The target was an SMI1/KNR4 family (SUKH-1) protein from Flavobacteriaceae.

Target sequence: MIKYEYLKEFEGNSGITSEKLSFLKLPERLPEDYIELLKQFNGGEGEVGEEYLVLHKADELIEINKDIEIAKFDKNIFVIGSNGGGEFVAIDFRNEKPIYILIPFIFEYDAIIELGSNIDELFERIYTVGFFE

Starting nanobody binder, numbered sequentially along its chain: QVQLVESGGGLVQAGGSLRLSCAASGYTFSIRAYGWFRQAPGKEREGVAAMNLRKDRLLYADSVKGRFTISRDKGKNTVYLQMDSLKPEDTATYYCAAITNPRSRTGFDHWGQGTQVTVSS

Backbone model:
Amino acid sequence: MIKYEYLKEFEGNSGITSEKLSFLKLPERLPEDYIELLKQFNGGEGEVGEEYLVLHKADELIEINKDIEIAKFDKNIFVIGSNGGGEFVAIDFRNEKPIYILIPFIFEYDAIIELGSNIDELFERIYTVGFFE
Amino acid sequence: QVQLVESGGGLVQAGGSLRLSCAASGYTFSIRAYGWFRQAPGKEREGVAAMNLRKDRLLYADSVKGRFTISRDKGKNTVYLQMDSLKPEDTATYYCAAITNPRSRTGFDHWGQGTQVTVSS
Repeated sequence: MIKYEYLKEFEGNSGITSEKLSFLKLPERLPEDYIELLKQFNGGEGEVGEEYLVLHKADELIEINKDIEIAKFDKNIFVIGSNGGGEFVAIDFRNEKPIYILIPFIFEYDAIIELGSNIDELFERIYTVGFFE
Repeated sequence: QVQLVESGGGLVQAGGSLRLSCAASGYTFSIRAYGWFRQAPGKEREGVAAMNLRKDRLLYADSVKGRFTISRDKGKNTVYLQMDSLKPEDTATYYCAAITNPRSRTGFDHWGQGTQVTVSS
């Protein structure tokens, strides 16, 4: 569970129902903890520590990933949010275990920053040390 | 509303330098990031450099690293692209862009009209 203090300034939307989620045809490889997050709150935005975080609504994800053309760079990276300043928060499926990452809008592998292996680690990292460092 | 106007383009010989400027006006306090993009004829628009104003984080495409520098004059609401060691491959229309709405689907939601840079061999 994400600690309450990490969410104090983060405004989450109402969670998505399992029924609505099933209609969206999201990638089946999305991690279970991210799916559960969407059921608790369906995206949102706000301050997490000293950082700004946007998490997209489930029904926006397919169109956002299409519009930014992430698959032309790497079909195993799936964007779920951003920092509002030109970097995307994404899930990296290139390896057996998915990893949450930050990737700038200028897509390059050596610019990717690993953020955590699950949602709890993602929020703790952003809150305690931020996206960078 | 935010408006972006580029200037400083022109014709230059290979190995030369140019400095592009992007003057921002309107509700500029809403700007979260600036970007420079370029598009050559028959090619897709590509990102060149960016600046995240929250953390002063700078980003460069590999093709321009060490040759191009993005910078900002906070007092004038102006962002610059210093382009050194120019190559014919840098020939393109250069666009300034900004992020003002963090929920924008592609991020950059304001764009200038562009300025032409032509590098002759």

Every structure and binding change here came from a computer model, and none was measured.

The first candidate put leucine in place of the binder's Ala33, in CDR1, and was predicted to underperform the starting design by a wide margin. Both side chains rested on the target's Gly85, but with leucine the binder's Asn52 and Ile99 lost touch with that glycine, and its Arg54 lost a salt bridge to the target's Glu47. A glycine lets a partner come very close, and the larger side chain probably held its neighbors away. The starting nanobody remained the working design.

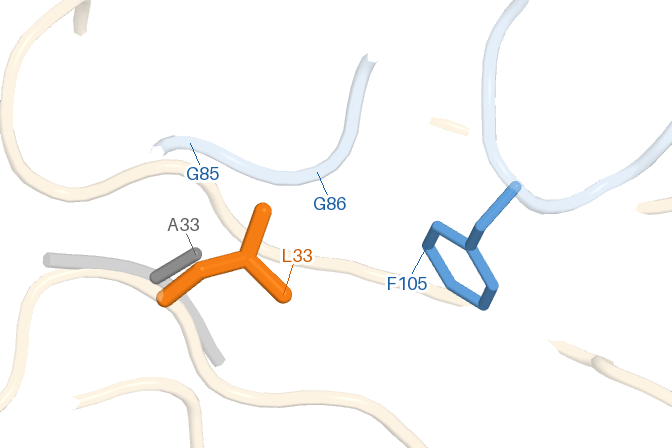
Leucine in place of Ala33 near the target's Gly85, Gly86 and Phe105, with the old side chain gray, the new one orange and target residues blue. Dashes in these pictures mark polar contacts in a single prediction; the description keeps to bonds found in a majority of the models.

With serine in place of Pro102, in CDR3, the binder was predicted to associate less readily than the working design. Proline had lain against the target's Tyr52, whereas serine made a hydrogen bond to the target's Glu45. An exposed hydrogen bond competes with water, and this one apparently could not repay the loss of ring packing and loop rigidity. Proline stayed.

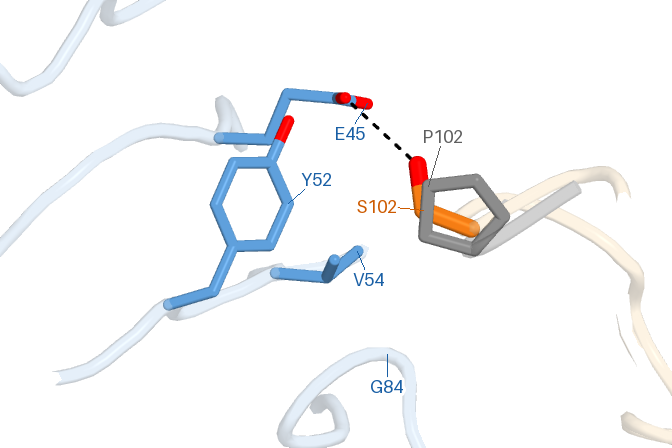
Serine in place of Pro102, with the target's Glu45, Tyr52, Val54 and Gly84.

A candidate with isoleucine in place of Phe108, also in CDR3, showed essentially unchanged predicted binding. Either residue packed against the target's Phe105, which the binder's Ile99 now reached too. That contact seemed not to require an aromatic partner, but with nothing gained, the mutation was left behind.

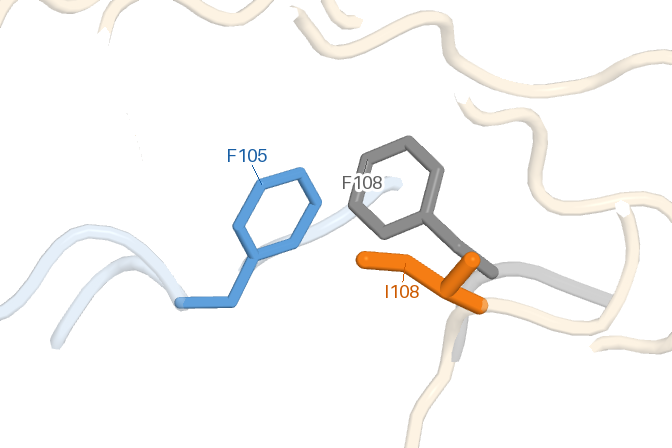
Isoleucine in place of Phe108, beside the target's Phe105.

For prolines in place of both Leu59 in CDR2 and Ile99 in CDR3, the model returned impaired binding. Position 59 kept its contact with the target's Pro104 but lost Glu87, while position 99 stayed on the target's Gly85. Some contacts formed elsewhere, but the salt bridge from the binder's Arg54 disappeared. Proline restricts the backbone and removes a hydrogen bond donor, so either mutation could have been responsible. Neither was kept.

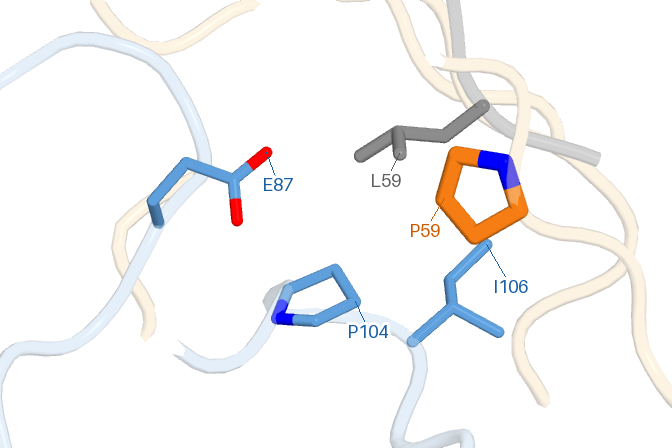
Proline in place of Leu59, with the target's Glu87, Pro104 and Ile106.

Alanine in place of Arg103, in CDR3, roughly matched the working design in the prediction. Arginine had formed a salt bridge with the target's Glu45, which alanine only grazed. Meanwhile the binder's Asn52 and Pro102 gained hydrogen bonds to the target's Gly85 and Ser82, respectively. Either the bridge was worth little or these bonds made up for it. Arginine was retained.

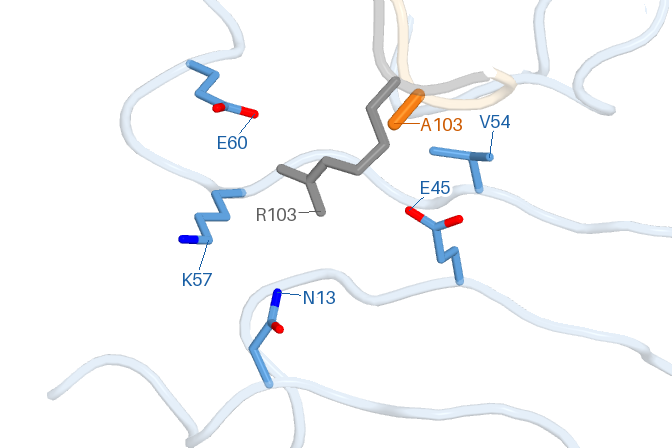
Alanine in place of Arg103, with target residues including Glu45, Val54 and Glu60.

With tryptophan in place of Arg32, in CDR1, the binder was predicted to associate more readily. Arginine had hardly reached the target's Tyr52 and Gly84, while tryptophan settled against both. Its broad, flat ring plausibly suited a surface made of an aromatic side chain and bare glycine backbone. This became the working design.

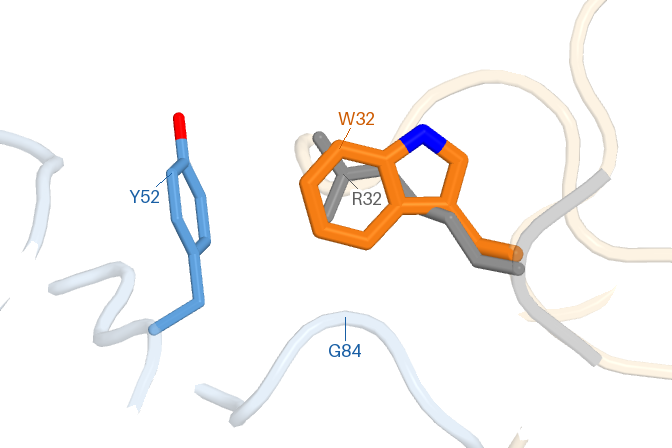
Tryptophan in place of Arg32, with the target's Tyr52 and Gly84.

The next candidate combined leucine in place of Trp32 with two CDR3 mutations, alanine in place of Arg105 and serine in place of Thr106. It showed greatly reduced predicted binding. Leucine lost the target's Tyr52 and only brushed Gly84 and Gly85. Along a target helix, alanine kept Ile64 but gave up Glu63 and a salt bridge to Asp67, and serine lost threonine's packing on Asp67 and Ile68. All three side chains had shrunk, so the cost may have been shared, and the set was discarded.

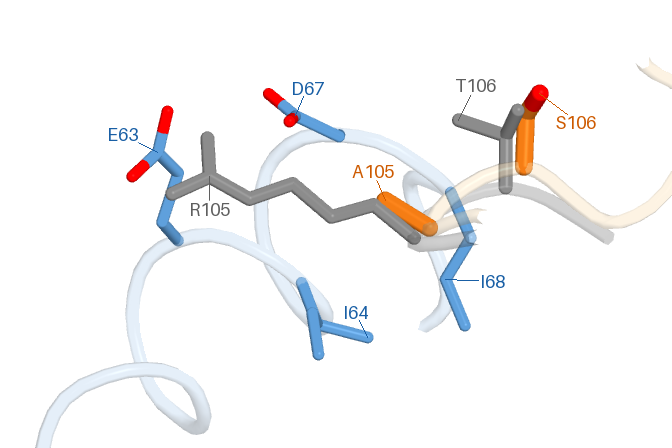
Alanine in place of Arg105 and serine in place of Thr106, with the target's Glu63, Ile64, Asp67 and Ile68.

For aspartate in place of Asn52, in CDR2, the model indicated weaker binding. The similarly shaped side chain still sat on the target's Gly85, but it brought a negative charge close to the target's Glu87. Repulsion was the likely cause, and the binder's Ile99 also slipped off Gly85. Asparagine stayed.

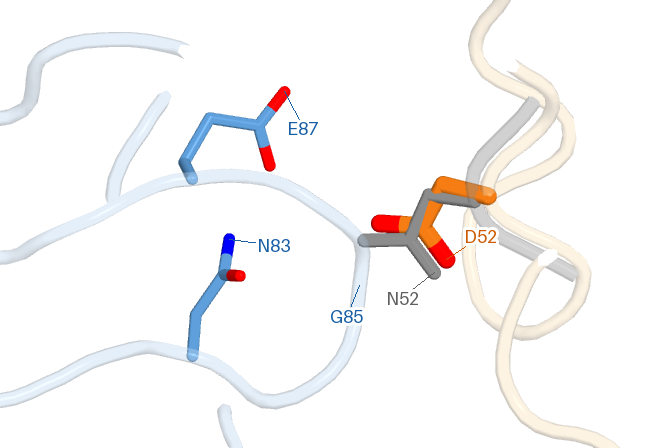
Aspartate in place of Asn52, with the target's Asn83, Gly85 and Glu87.

Arginine in place of Lys55 and isoleucine in place of Leu58, both in CDR2, together with serine in place of Thr106, were predicted to underperform the working design. Arginine preserved the salt bridge to the target's Glu51 and packed on Phe132, but lost lysine's hydrogen bond to the Glu50 backbone. Position 58 had no lasting contact either way. Serine again let go of the target helix, making it a suspect, though it was never tested alone. None was adopted.

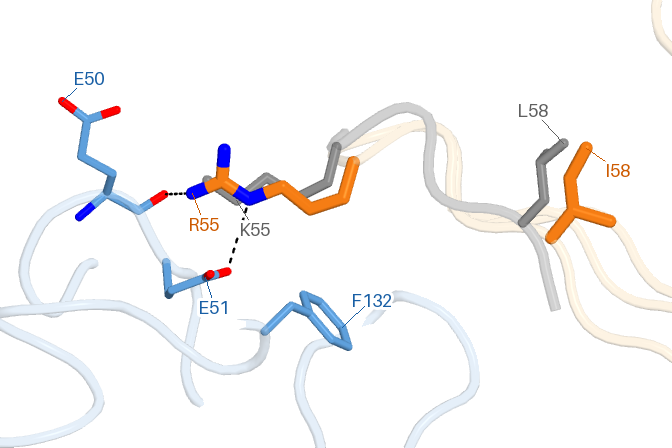
Arginine in place of Lys55 and isoleucine in place of Leu58, with the target's Glu50, Glu51 and Phe132.

With leucine in place of Ile99 and alanine in place of Arg103, the binder was expected to associate far less readily. Position 99 stayed on the target's Gly85 but traded Phe105 for Gly84. Alanine gave up the bridge to the target's Glu45, and the binder's Thr106 came off the helix. Since that alanine had been harmless on an earlier design, suspicion fell on leucine, whose different branching may have displaced CDR3. The pair was dropped.

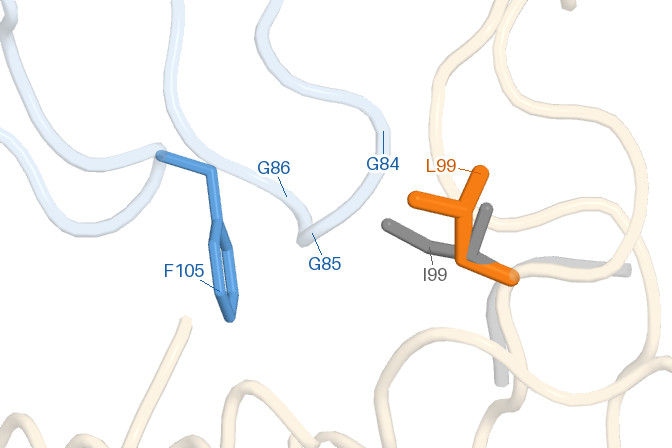
Leucine in place of Ile99, with the target's Gly84, Gly85, Gly86 and Phe105.

A candidate with tyrosine in place of Leu59 and leucine in place of Arg103 showed improved predicted binding. Tyrosine kept the contact with the target's Pro104, reached Ala111, and both packed against and hydrogen bonded to Glu87. Leucine at 103 exchanged the salt bridge for packing on the target's Glu45 and Val54. Broader packing at either site could have helped, and both mutations entered the working design.

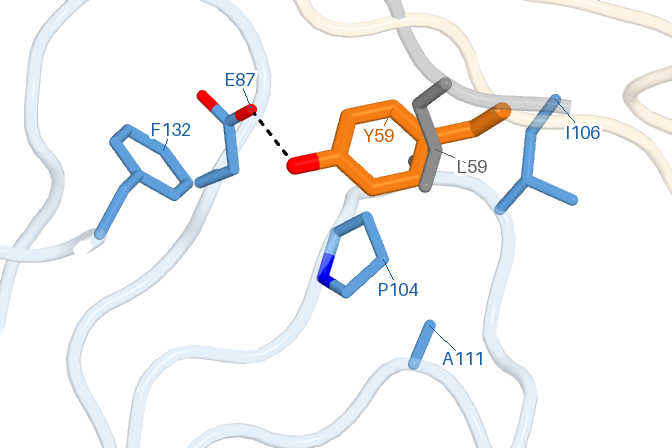
Tyrosine in place of Leu59, with target residues including Glu87, Pro104 and Ala111.

For alanine in place of Leu103, proline in place of Arg105 and leucine in place of Gly107, all in CDR3, the model gave stronger binding. Alanine still touched the target's Val54, and proline kept Ile64 while giving up arginine's salt bridge, by then with Glu60. Where glycine had made no steady contact, leucine lay against the target's Gly86, Phe88 and Phe105. Covering that hydrophobic patch was an attractive explanation, although proline may also have steadied the loop. All three were carried forward.

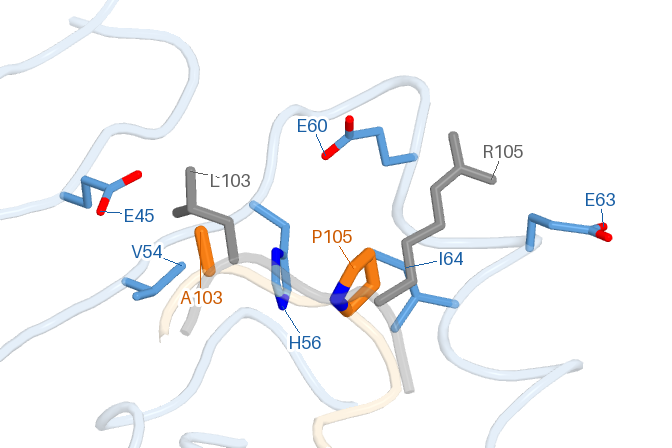
Proline in place of Arg105 and alanine in place of Leu103, with target residues including Val54, Glu60 and Ile64.

Serine in place of Asn52 with leucine in place of Phe108 was predicted to fall far short of the working design. Asparagine had packed on the target's Gly85 and Glu87 and hydrogen bonded to the latter. The shorter serine lost Glu87 and bonded to the Gly85 backbone instead. Leucine still met the target's Phe105, while the binder's Ala33, Lys55 and Ala103 each lost a contact. The earlier tolerance for isoleucine at 108 pointed tentatively to serine as the problem. Both were rejected.

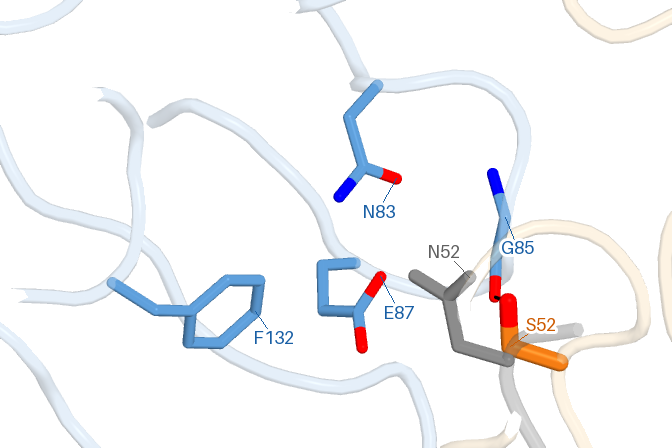
Serine in place of Asn52, with the target's Asn83, Gly85, Glu87 and Phe132.

With leucines in place of Trp32 and Asn52, and isoleucine in place of Thr106, the binder was predicted to associate much less readily. Leucine at 32 again failed to reach the target's Tyr52. Leucine at 52 packed along the target's Gly85 to Glu87 but could offer no side-chain hydrogen bond, and isoleucine made only glancing contact with the helix where threonine had held Ile68. Each plausibly fitted worse than the residue it replaced, and the working design stood.

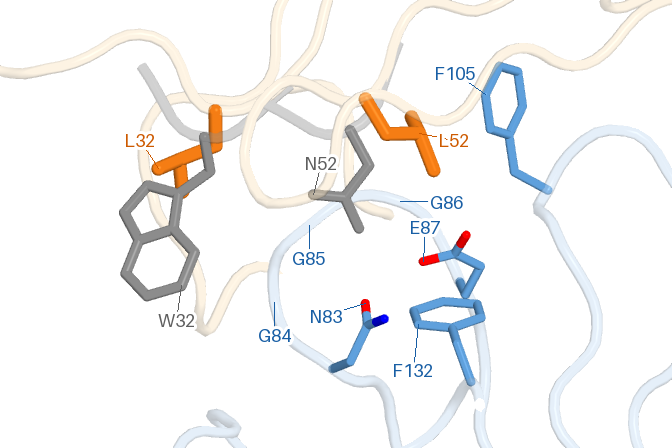
Leucines in place of Asn52 and Trp32, with target residues including Gly84, Gly85 and Glu87.

A candidate with leucine in place of Tyr59 showed about the same predicted binding. The hydrogen bonds from binder positions 59 and 52 to the target's Glu87 both vanished, but leucine kept Pro104 and added the target's Phe105 and Ile106. Nonpolar packing apparently compensated, which cautioned against crediting tyrosine alone for the earlier gain. Tyrosine was left in place.

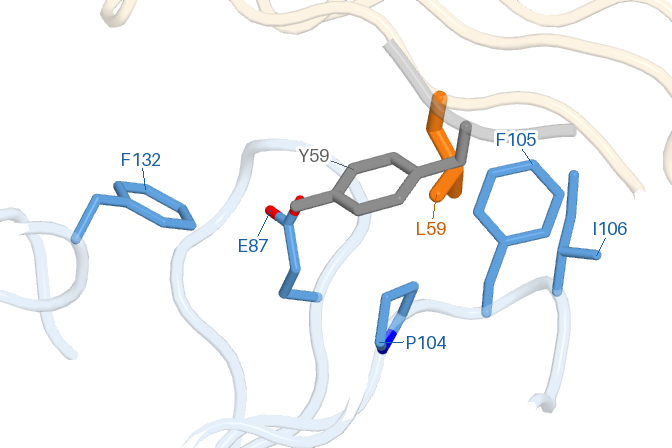
Leucine in place of Tyr59, with target residues including Glu87, Pro104, Phe105 and Ile106.

The best design overall therefore carried Trp32, Tyr59, Ala103, Pro105 and Leu107. It had a confidently modelled interface and far better predicted binding than the start.

Final sequence: QVQLVESGGGLVQAGGSLRLSCAASGYTFSIWAYGWFRQAPGKEREGVAAMNLRKDRLYYADSVKGRFTISRDKGKNTVYLQMDSLKPEDTATYYCAAITNPASPTLFDHWGQGTQVTVSS

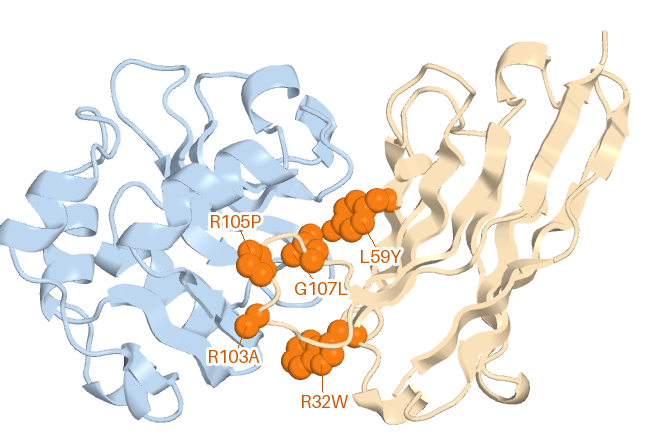
The final complex, with the target pale blue, the binder pale orange and the side chains that differ from the start as orange spheres.

Taken together, the predictions favored close packing around the target's Gly84 to Gly86 loop and Phe105. On the binder, that meant a broad aromatic at 32, a small residue at 33, neutral asparagine at 52, proline at 102 and probably isoleucine at 99. Leucine at 107 and threonine at 106 looked useful, though neither was tested in isolation. Position 59 accepted tyrosine or leucine, and 108 phenylalanine or isoleucine.

The binder's Arg54 and Lys55 retained salt bridges to the target's Glu47 and Glu51, but those from 103 and 105 appeared dispensable. The predictions argued against bulk at 33, negative charge beside the target's Glu87, and giving up snug packing at 32 or 102.